Target, a LysR family transcriptional regulator from Gammaproteobacteria (possibly a single domain): MSKLRQMEVFVAVVEAGSFAEAAVQVGMSAVMVGRHIQSLETALNTRLIQRTTRRQSVTGEGRLFYAEAKTALEQIEYAFKRVEASPPTDPAACCA

Starting nanobody, numbered sequentially along its chain: DVQLVESGGGLVQPGGSLRLSCAASGRTFSSLSFGWFRQAPGKAREFVVAINKYDMTLDAVSLEGRFTISRDNAKNTVYLQINSLRPEDTAVYYCASGLTNSLLALERESSYDYWGQGTLVTVSS

The two are predicted to dock like this:
């Protein structure tokens, strides 16, 4: 599991508000969504989502990481779209 | 329409605990999200905690996990458990409901269509 994919899965959970809904969006099982988030938490050495038998909640760290992850993912997406739609020689000054 | 009635407010001592209730009337309780907000005297209303229809929650970072939201779909009631009460927790506490399930959206007042009248919590100093 790549860090990028782990970030995508976490962002999808926060935005959908559900492990099951995020699983549909990212094309995997809800179990695999959970494993991606667990791997991300291990890499970050922190809990992003507190899970108990009674409830699930986004932690303060999860909220902070979401902001950073969302920005990073948007920048990656922007880079791909610039090249795919219009492969300019000077993207900073390109009119298209 | 959804109607929300808060109860359980009152005078408490520092370090104590209190559970607020929000009774919701309407046939769509299980499809709603709920949030708790509070307004201290002379301050703007602020987000406390929320729960979406999938039982995922969002807490205000500054409140250090002392506030826990829960819902009972069978009783059409949302609860706010407040632990380790401090004088700065003195405020009117409001229950709100809406249809938004995205977790970060739950902290915004604009995500909620229905609001209760509020219940006063006073923590003695």

The site on the target comprised helical residues V13 to A16, F19, E21, G60, G62, R63 and Y66, a strand from Q56 to V58, and loop residues G17, S18, R55 and T59. The binder's CDR2 paired with the strand and lay over G17 and its neighbours, while CDR3 met V14, E15, R63 and Y66.

Binding was never measured; every structure and outcome here was computed. Each step was compared with the reference, the best design up to that point.

## Step 1: T57M and L104F

In CDR2, T57 hydrogen-bonded to the target's R55 and paired backbones with Q56 and V58. In CDR3, L104 lay against the target's V14 and Y66. With both mutated, the modelled interface held level, and the reference stayed. M57 kept the backbone pairing and rested on the target's R55 and S57, while F104 added R63. Threonine's side-chain hydrogen bonds therefore seemed dispensable, unless the new packing offset their loss.

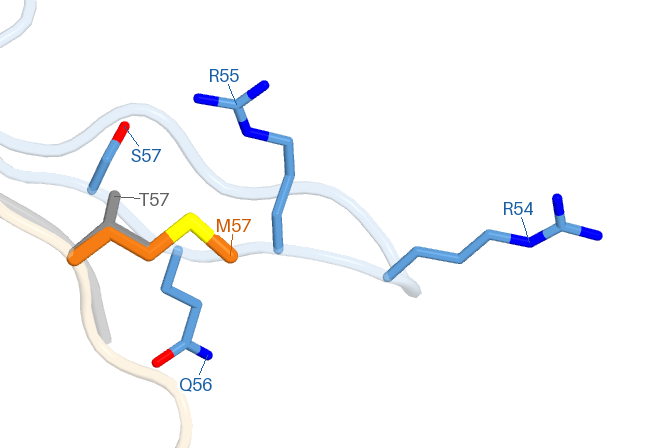
T57M beside the target's R55, Q56 and S57, with the old side chain gray, the new one orange and target residues blue. These views use one predicted model apiece and draw its polar contacts as dashes; the text follows the consensus of the predictions, so the two can differ.

## Step 2: L58F

The binder's L58, in CDR2, only grazed the target's V58 and R63. The mutant was predicted to bind worse. F58 settled against both, but the binder's T57 lost a hydrogen bond to Q56, and its L103 lost contact with G17 and V58. The ring may have gained its place at its neighbours' expense.

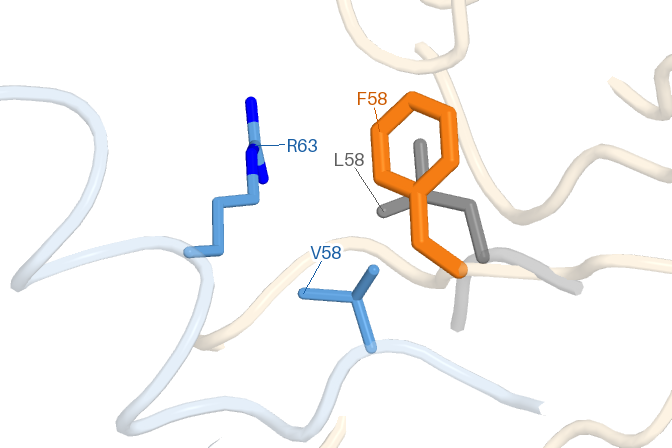
L58F with the target's V58 and R63.

## Step 3: L58S

The same leucine, at the edge of the target's V58 and R63, became a small polar serine. The modelled interface deteriorated. No reliable pose emerged, so the cause was unclear, though leucine may have supported the loop despite its marginal contacts.

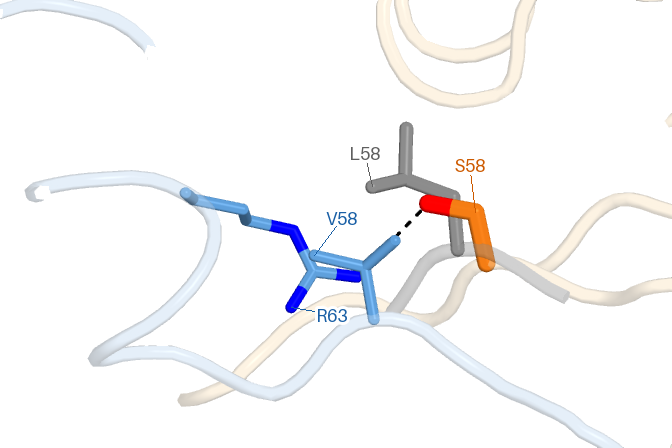
L58S near the target's V58 and R63.

## Step 4: S102N

S102 in CDR3 rested on the target's E15 and hydrogen-bonded to its backbone. With asparagine the design was more likely to bind, by the model, and became the reference. N102 still lay against E15 but lacked that hydrogen bond, so the contacts did not explain the gain.

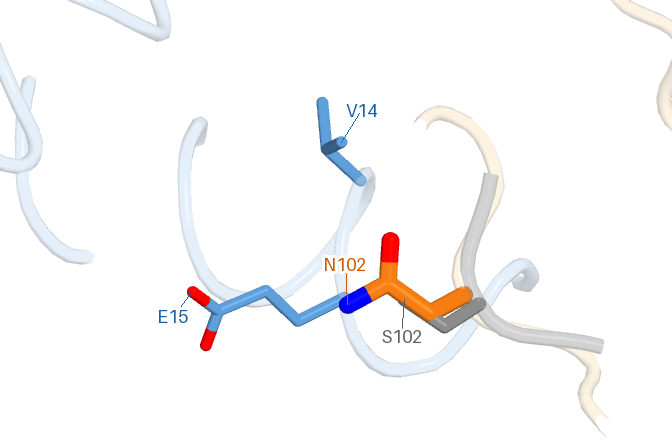
S102N beside the target's V14 and E15.

## Step 5: L58F

Phenylalanine again replaced the leucine that skimmed the target's V58 and R63, now with N102 present. Predicted binding was worse. F58 engaged both residues and the binder's V61 reached the target's G60, but the binder's L103 again withdrew from G17 and V58. The repetition suggested competition between the binder's F58 and L103.

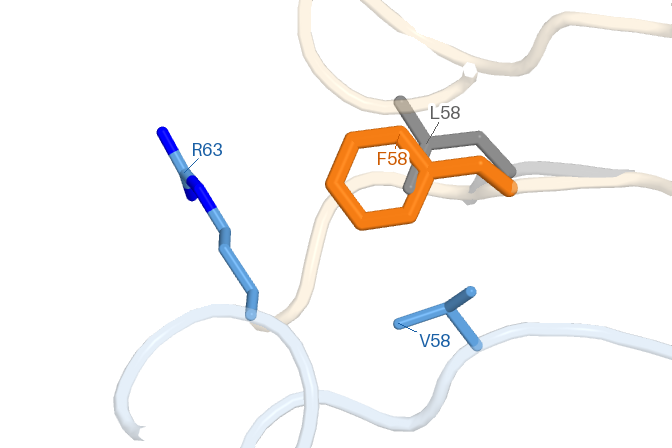
L58F against the target's V58 and R63.

## Step 6: L104H

The binder's L104 now touched the target's V14, R63 and Y66. Histidine left the modelled interface about where it was and was not kept. H104 retained only Y66, while contacts shifted elsewhere, including a new backbone hydrogen bond from the binder's I69 to the target's R55. A ring against Y66 may have been an adequate substitute.

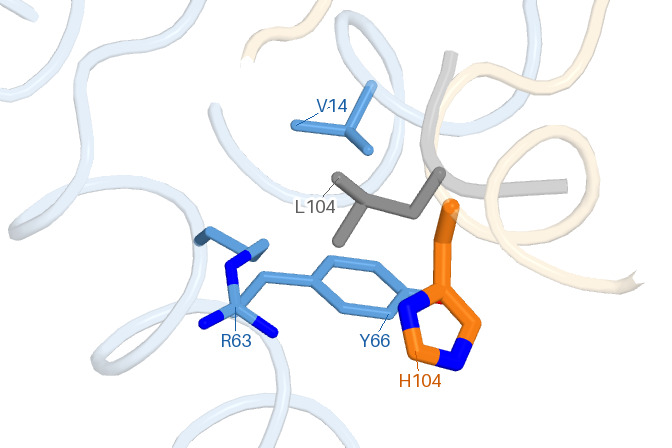
L104H among the target's V14, R63 and Y66.

## Step 7: T57H

In this reference, the binder's T57 held the target's Q56 and V58 through backbone hydrogen bonds alone. The histidine variant was about as likely to bind, by the model, and the reference stood. H57 kept the Q56 bond, lost the V58 bond and leaned on R55, which also gained a salt bridge to the binder's D59. Tolerance was plausible here, since strand pairing relies on main-chain atoms.

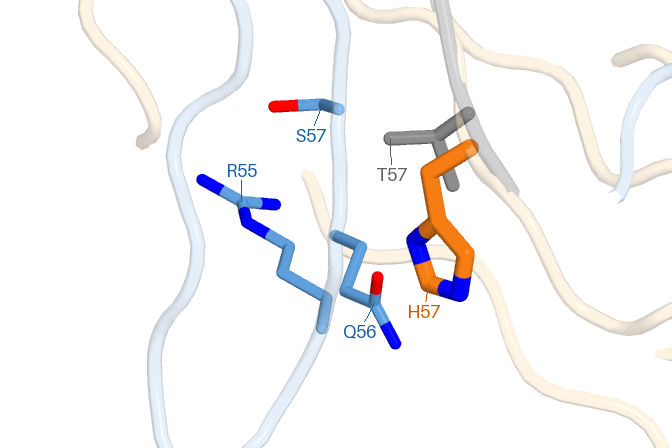
T57H along the target's R55, Q56 and S57.

## Step 8: N101F and L104P

Both mutations fell in CDR3, where N101 brushed the target's V14 to G17 and L104 contacted V14, R63 and Y66. The pair was predicted to bind far worse. The model could not place the binder reliably. Proline may have distorted the loop, or phenylalanine crowded the helix end, but the effects could not be separated.

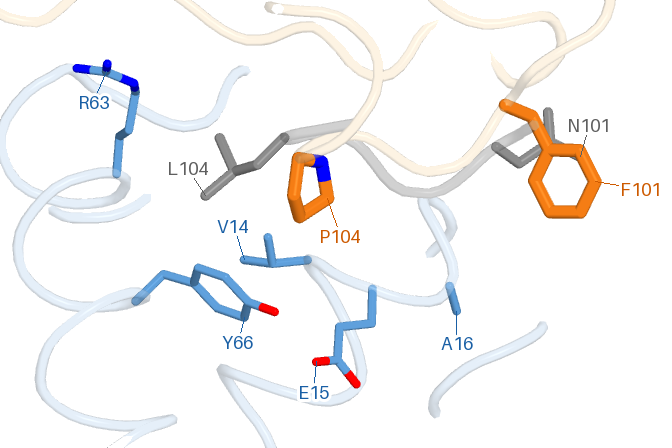
L104P and N101F with the target's V14, E15, A16, R63 and Y66.

## Step 9: N102Y

The binder's N102, lying against the target's E15, was exchanged for tyrosine. The modelled interface deteriorated sharply, leaving no dependable pose. A large ring perhaps fitted poorly where the compact serine and asparagine had served.

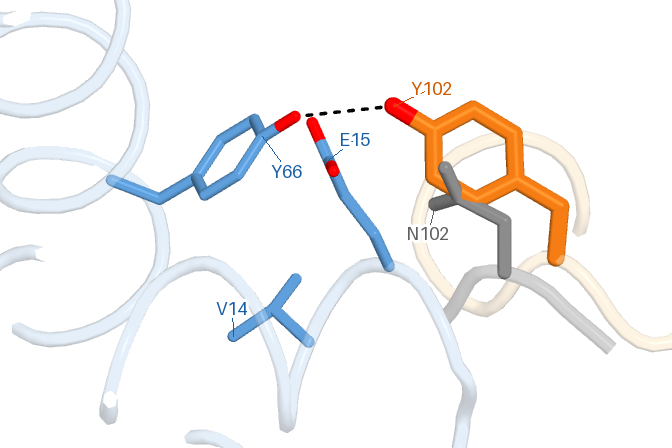
N102Y near the target's V14, E15 and Y66.

## Step 10: M56L

M56 in CDR2 reached the target's V13, G17, F19 and Q56. Leucine made the design much less likely to bind, by the model. L56 kept these contacts except for V13. Methionine's longer, unbranched chain probably entered this largely hydrophobic patch in a way that leucine could not.

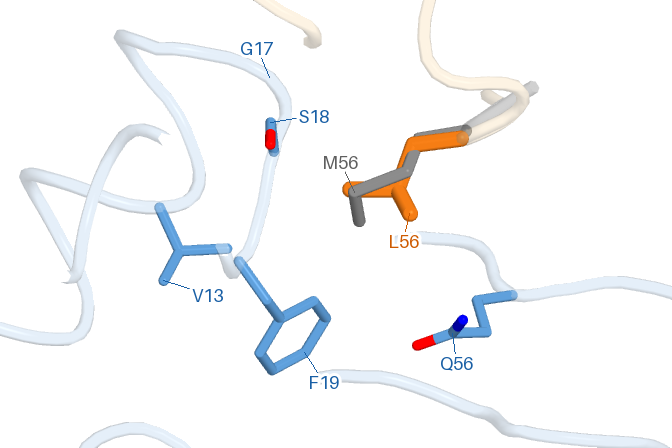
M56L among the target's V13, G17, S18, F19 and Q56.

## Step 11: Y54A and L104W

Y54 in CDR2 covered the target's S18 and E21, and the binder's L104 sat against V14, R63 and Y66. Shrinking the first and enlarging the second gave far worse predicted binding. With no trustworthy pose, either the missing tyrosine ring or tryptophan's bulk could have been responsible.

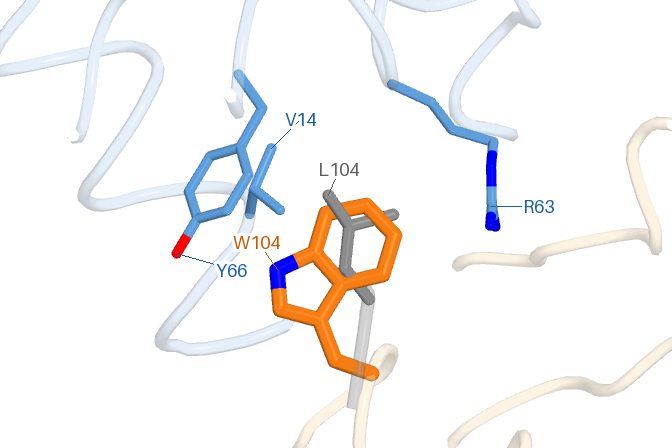
L104W with the target's V14, R63 and Y66.

## Step 12: Y54K

Lysine alone replaced the tyrosine over the target's S18 and E21. The modelled interface deteriorated greatly. K54 touched S18 but lost E21, forming no salt bridge despite its opposite charge. This surface appeared to favor a broad ring over a flexible, charged chain.

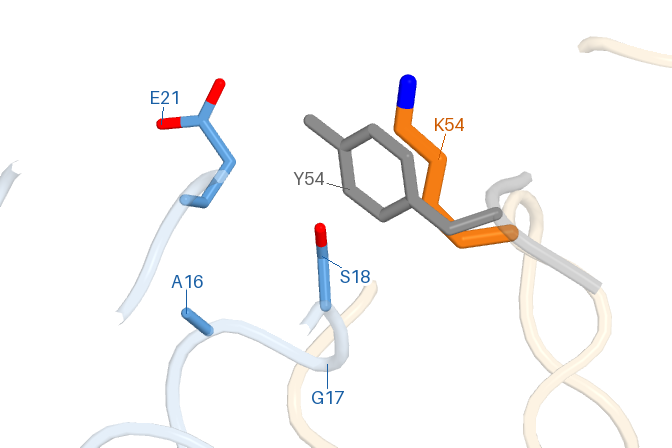
Y54K beside the target's G17, S18 and E21.

## Step 13: L103G

L103 in CDR3 shared a backbone hydrogen bond with the target's V14 and nestled against V14, G17 and V58. Without its side chain, the design was predicted to bind much worse. G103 kept only the hydrogen bond, and the binder's M56 lost the target's F19. Glycine likely left a hydrophobic gap and loosened the loop.

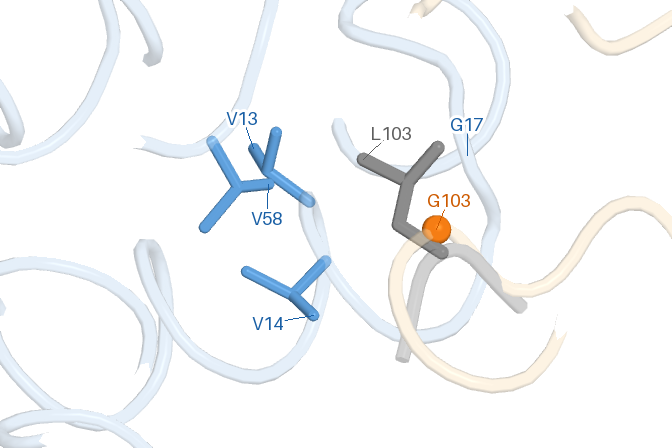
L103G with the target's V13, V14, G17 and V58.

## Step 14: L103I

The same leucine, on the target's V14, G17 and V58, became isoleucine. The modelled interface improved, and this design became the reference. I103 kept the backbone bond and packing with V14 but gave up G17 and V58. Elsewhere, the binder's I69 gained a backbone bond to the target's R55, and its V61 left R63. The contacts offered no clear explanation, although branching near the backbone may have steadied the loop.

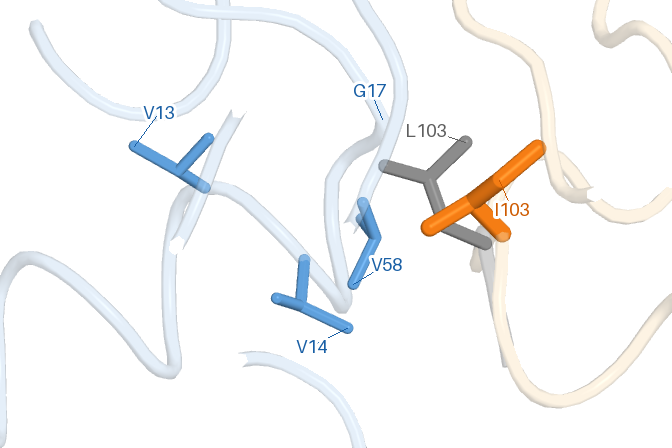
L103I with the target's V13, V14, G17 and V58.

## Step 15: Y54L and L104Q

These mutations took the binder's ring off the target's S18 and E21 and put an amide where leucine had met V14, R63 and Y66. By the model, the result was far less likely to bind. No pose was reliable and neither mutation was isolated, but the loss was consistent with the earlier Y54 replacements.

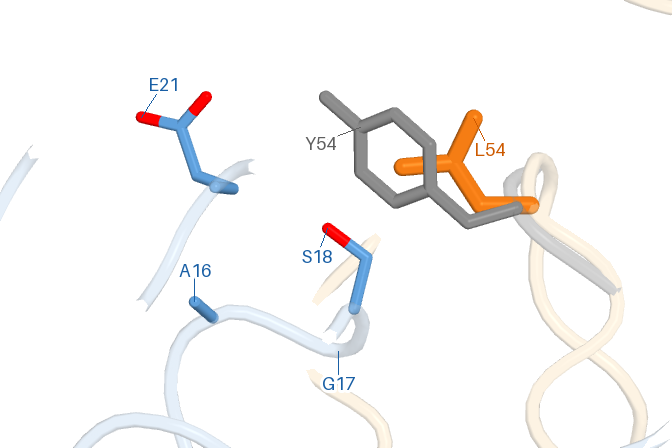
Y54L near the target's G17, S18 and E21.

## Step 16: N102Y

With I103 present, the binder's N102 both touched the target's E15 and shared a backbone hydrogen bond with it. Tyrosine was again predicted to bind far worse. Y102 contacted the target's V14, E15 and Y66 and hydrogen-bonded to Y66, but the backbone bond to E15 disappeared. Accommodating the ring may have pulled the loop out of position.

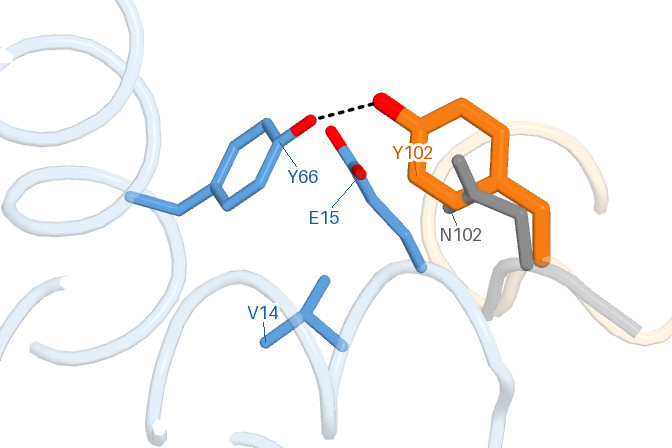
N102Y against the target's V14, E15 and Y66.

## Step 17: M56N and L58Y

In CDR2, M56 lay on the target's G17, F19 and Q56, while L58 scarcely reached V58 and R63. The double mutation caused a steep deterioration in the modelled interface, with no credible pose. A short polar residue probably suited the F19 patch poorly, though the tyrosine could also have contributed.

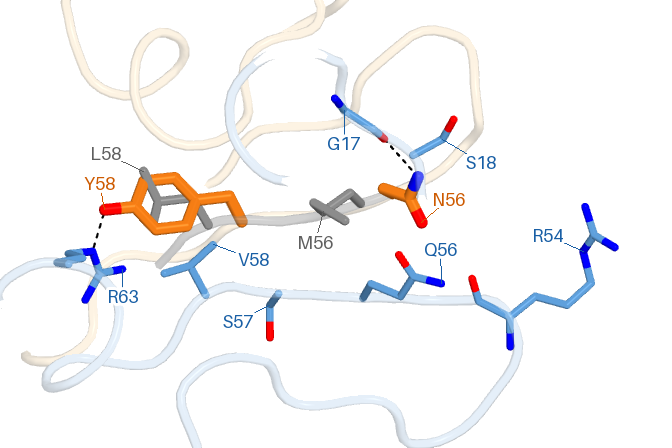
M56N and L58Y with the target's G17, Q56, V58 and R63.

## Step 18: L104A

The binder's leucine spanning the target's V14, R63 and Y66 was trimmed to alanine. This design was less likely to bind, by the model. A104 touched only Y66. Histidine had done the same without penalty, so side-chain volume may have mattered more than those particular contacts.

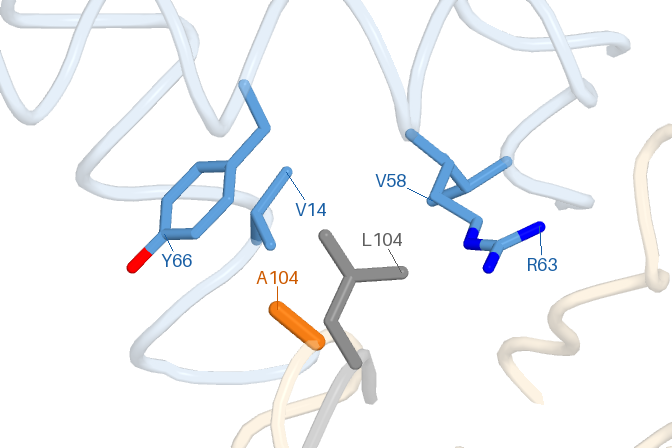
L104A among the target's V14, V58, R63 and Y66.

## Step 19: L58F and L99T

The binder's L58 still only grazed the target's V58 and R63, and L99 in CDR3 made no lasting target contact. Together the mutations improved the modelled interface greatly, giving a new reference. F58 pressed against V58 and R63, while T99 stayed off the interface. The binder's L104 gained the target's V58, and its E107 added packing on R63.

L58F alone had been unfavorable beside L103. Here I103, already clear of the target's V58, may have left room for the ring, or T99 may have reshaped CDR3. Neither mutation was tried alone on this reference, so credit could not be assigned.

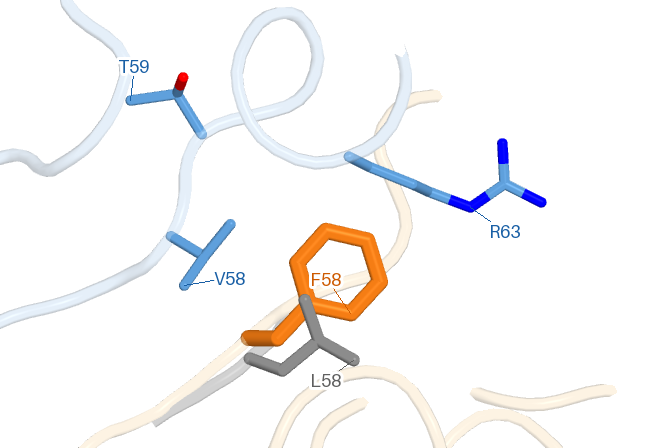
L58F beside the target's V58, T59 and R63.

## The design and the site

The best design carried L58F, L99T, S102N and L103I. It was predicted to bind far better than the start, with a confidently modelled interface.

Final sequence: DVQLVESGGGLVQPGGSLRLSCAASGRTFSSLSFGWFRQAPGKAREFVVAINKYDMTFDAVSLEGRFTISRDNAKNTVYLQINSLRPEDTAVYYCASGTTNNILALERESSYDYWGQGTLVTVSS

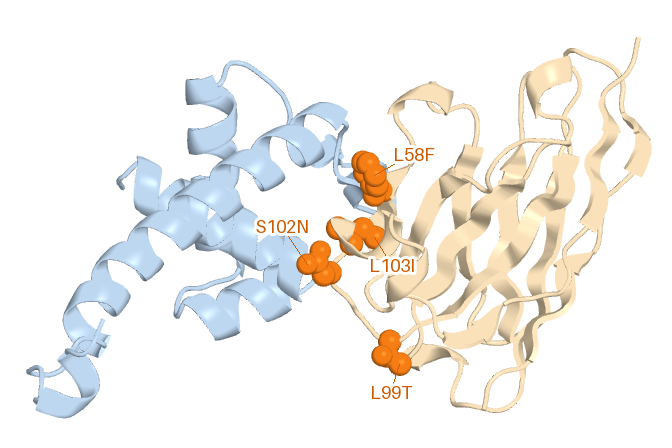
The final complex, with the target pale blue, the binder pale orange and side chains differing from the start as orange spheres.

The predictions favored a binder anchored by backbone hydrogen bonds, from its position 57 to the target's Q56 and V58, and from 102 and 103 to E15 and V14. The binder's N52 bond to the target's G17 and its E107 salt bridge to R63 were present at both start and finish but went untested.

In CDR2, they favored tyrosine at 54 over the target's S18 and E21, and methionine at 56 against G17 and F19. Position 57 tolerated varied side chains. Phenylalanine at 58, on the target's V58 and R63, was favored only in the design that also carried T99 and I103.

In CDR3, they favored a compact polar residue at 102, preferably asparagine, and isoleucine at 103 against the target's V14. Position 104 needed some bulk against the target's Y66, with leucine or histidine serving. The predictions argued against replacing the binder's Y54 or M56, and against serine at 58, tyrosine at 102, glycine at 103 and alanine at 104.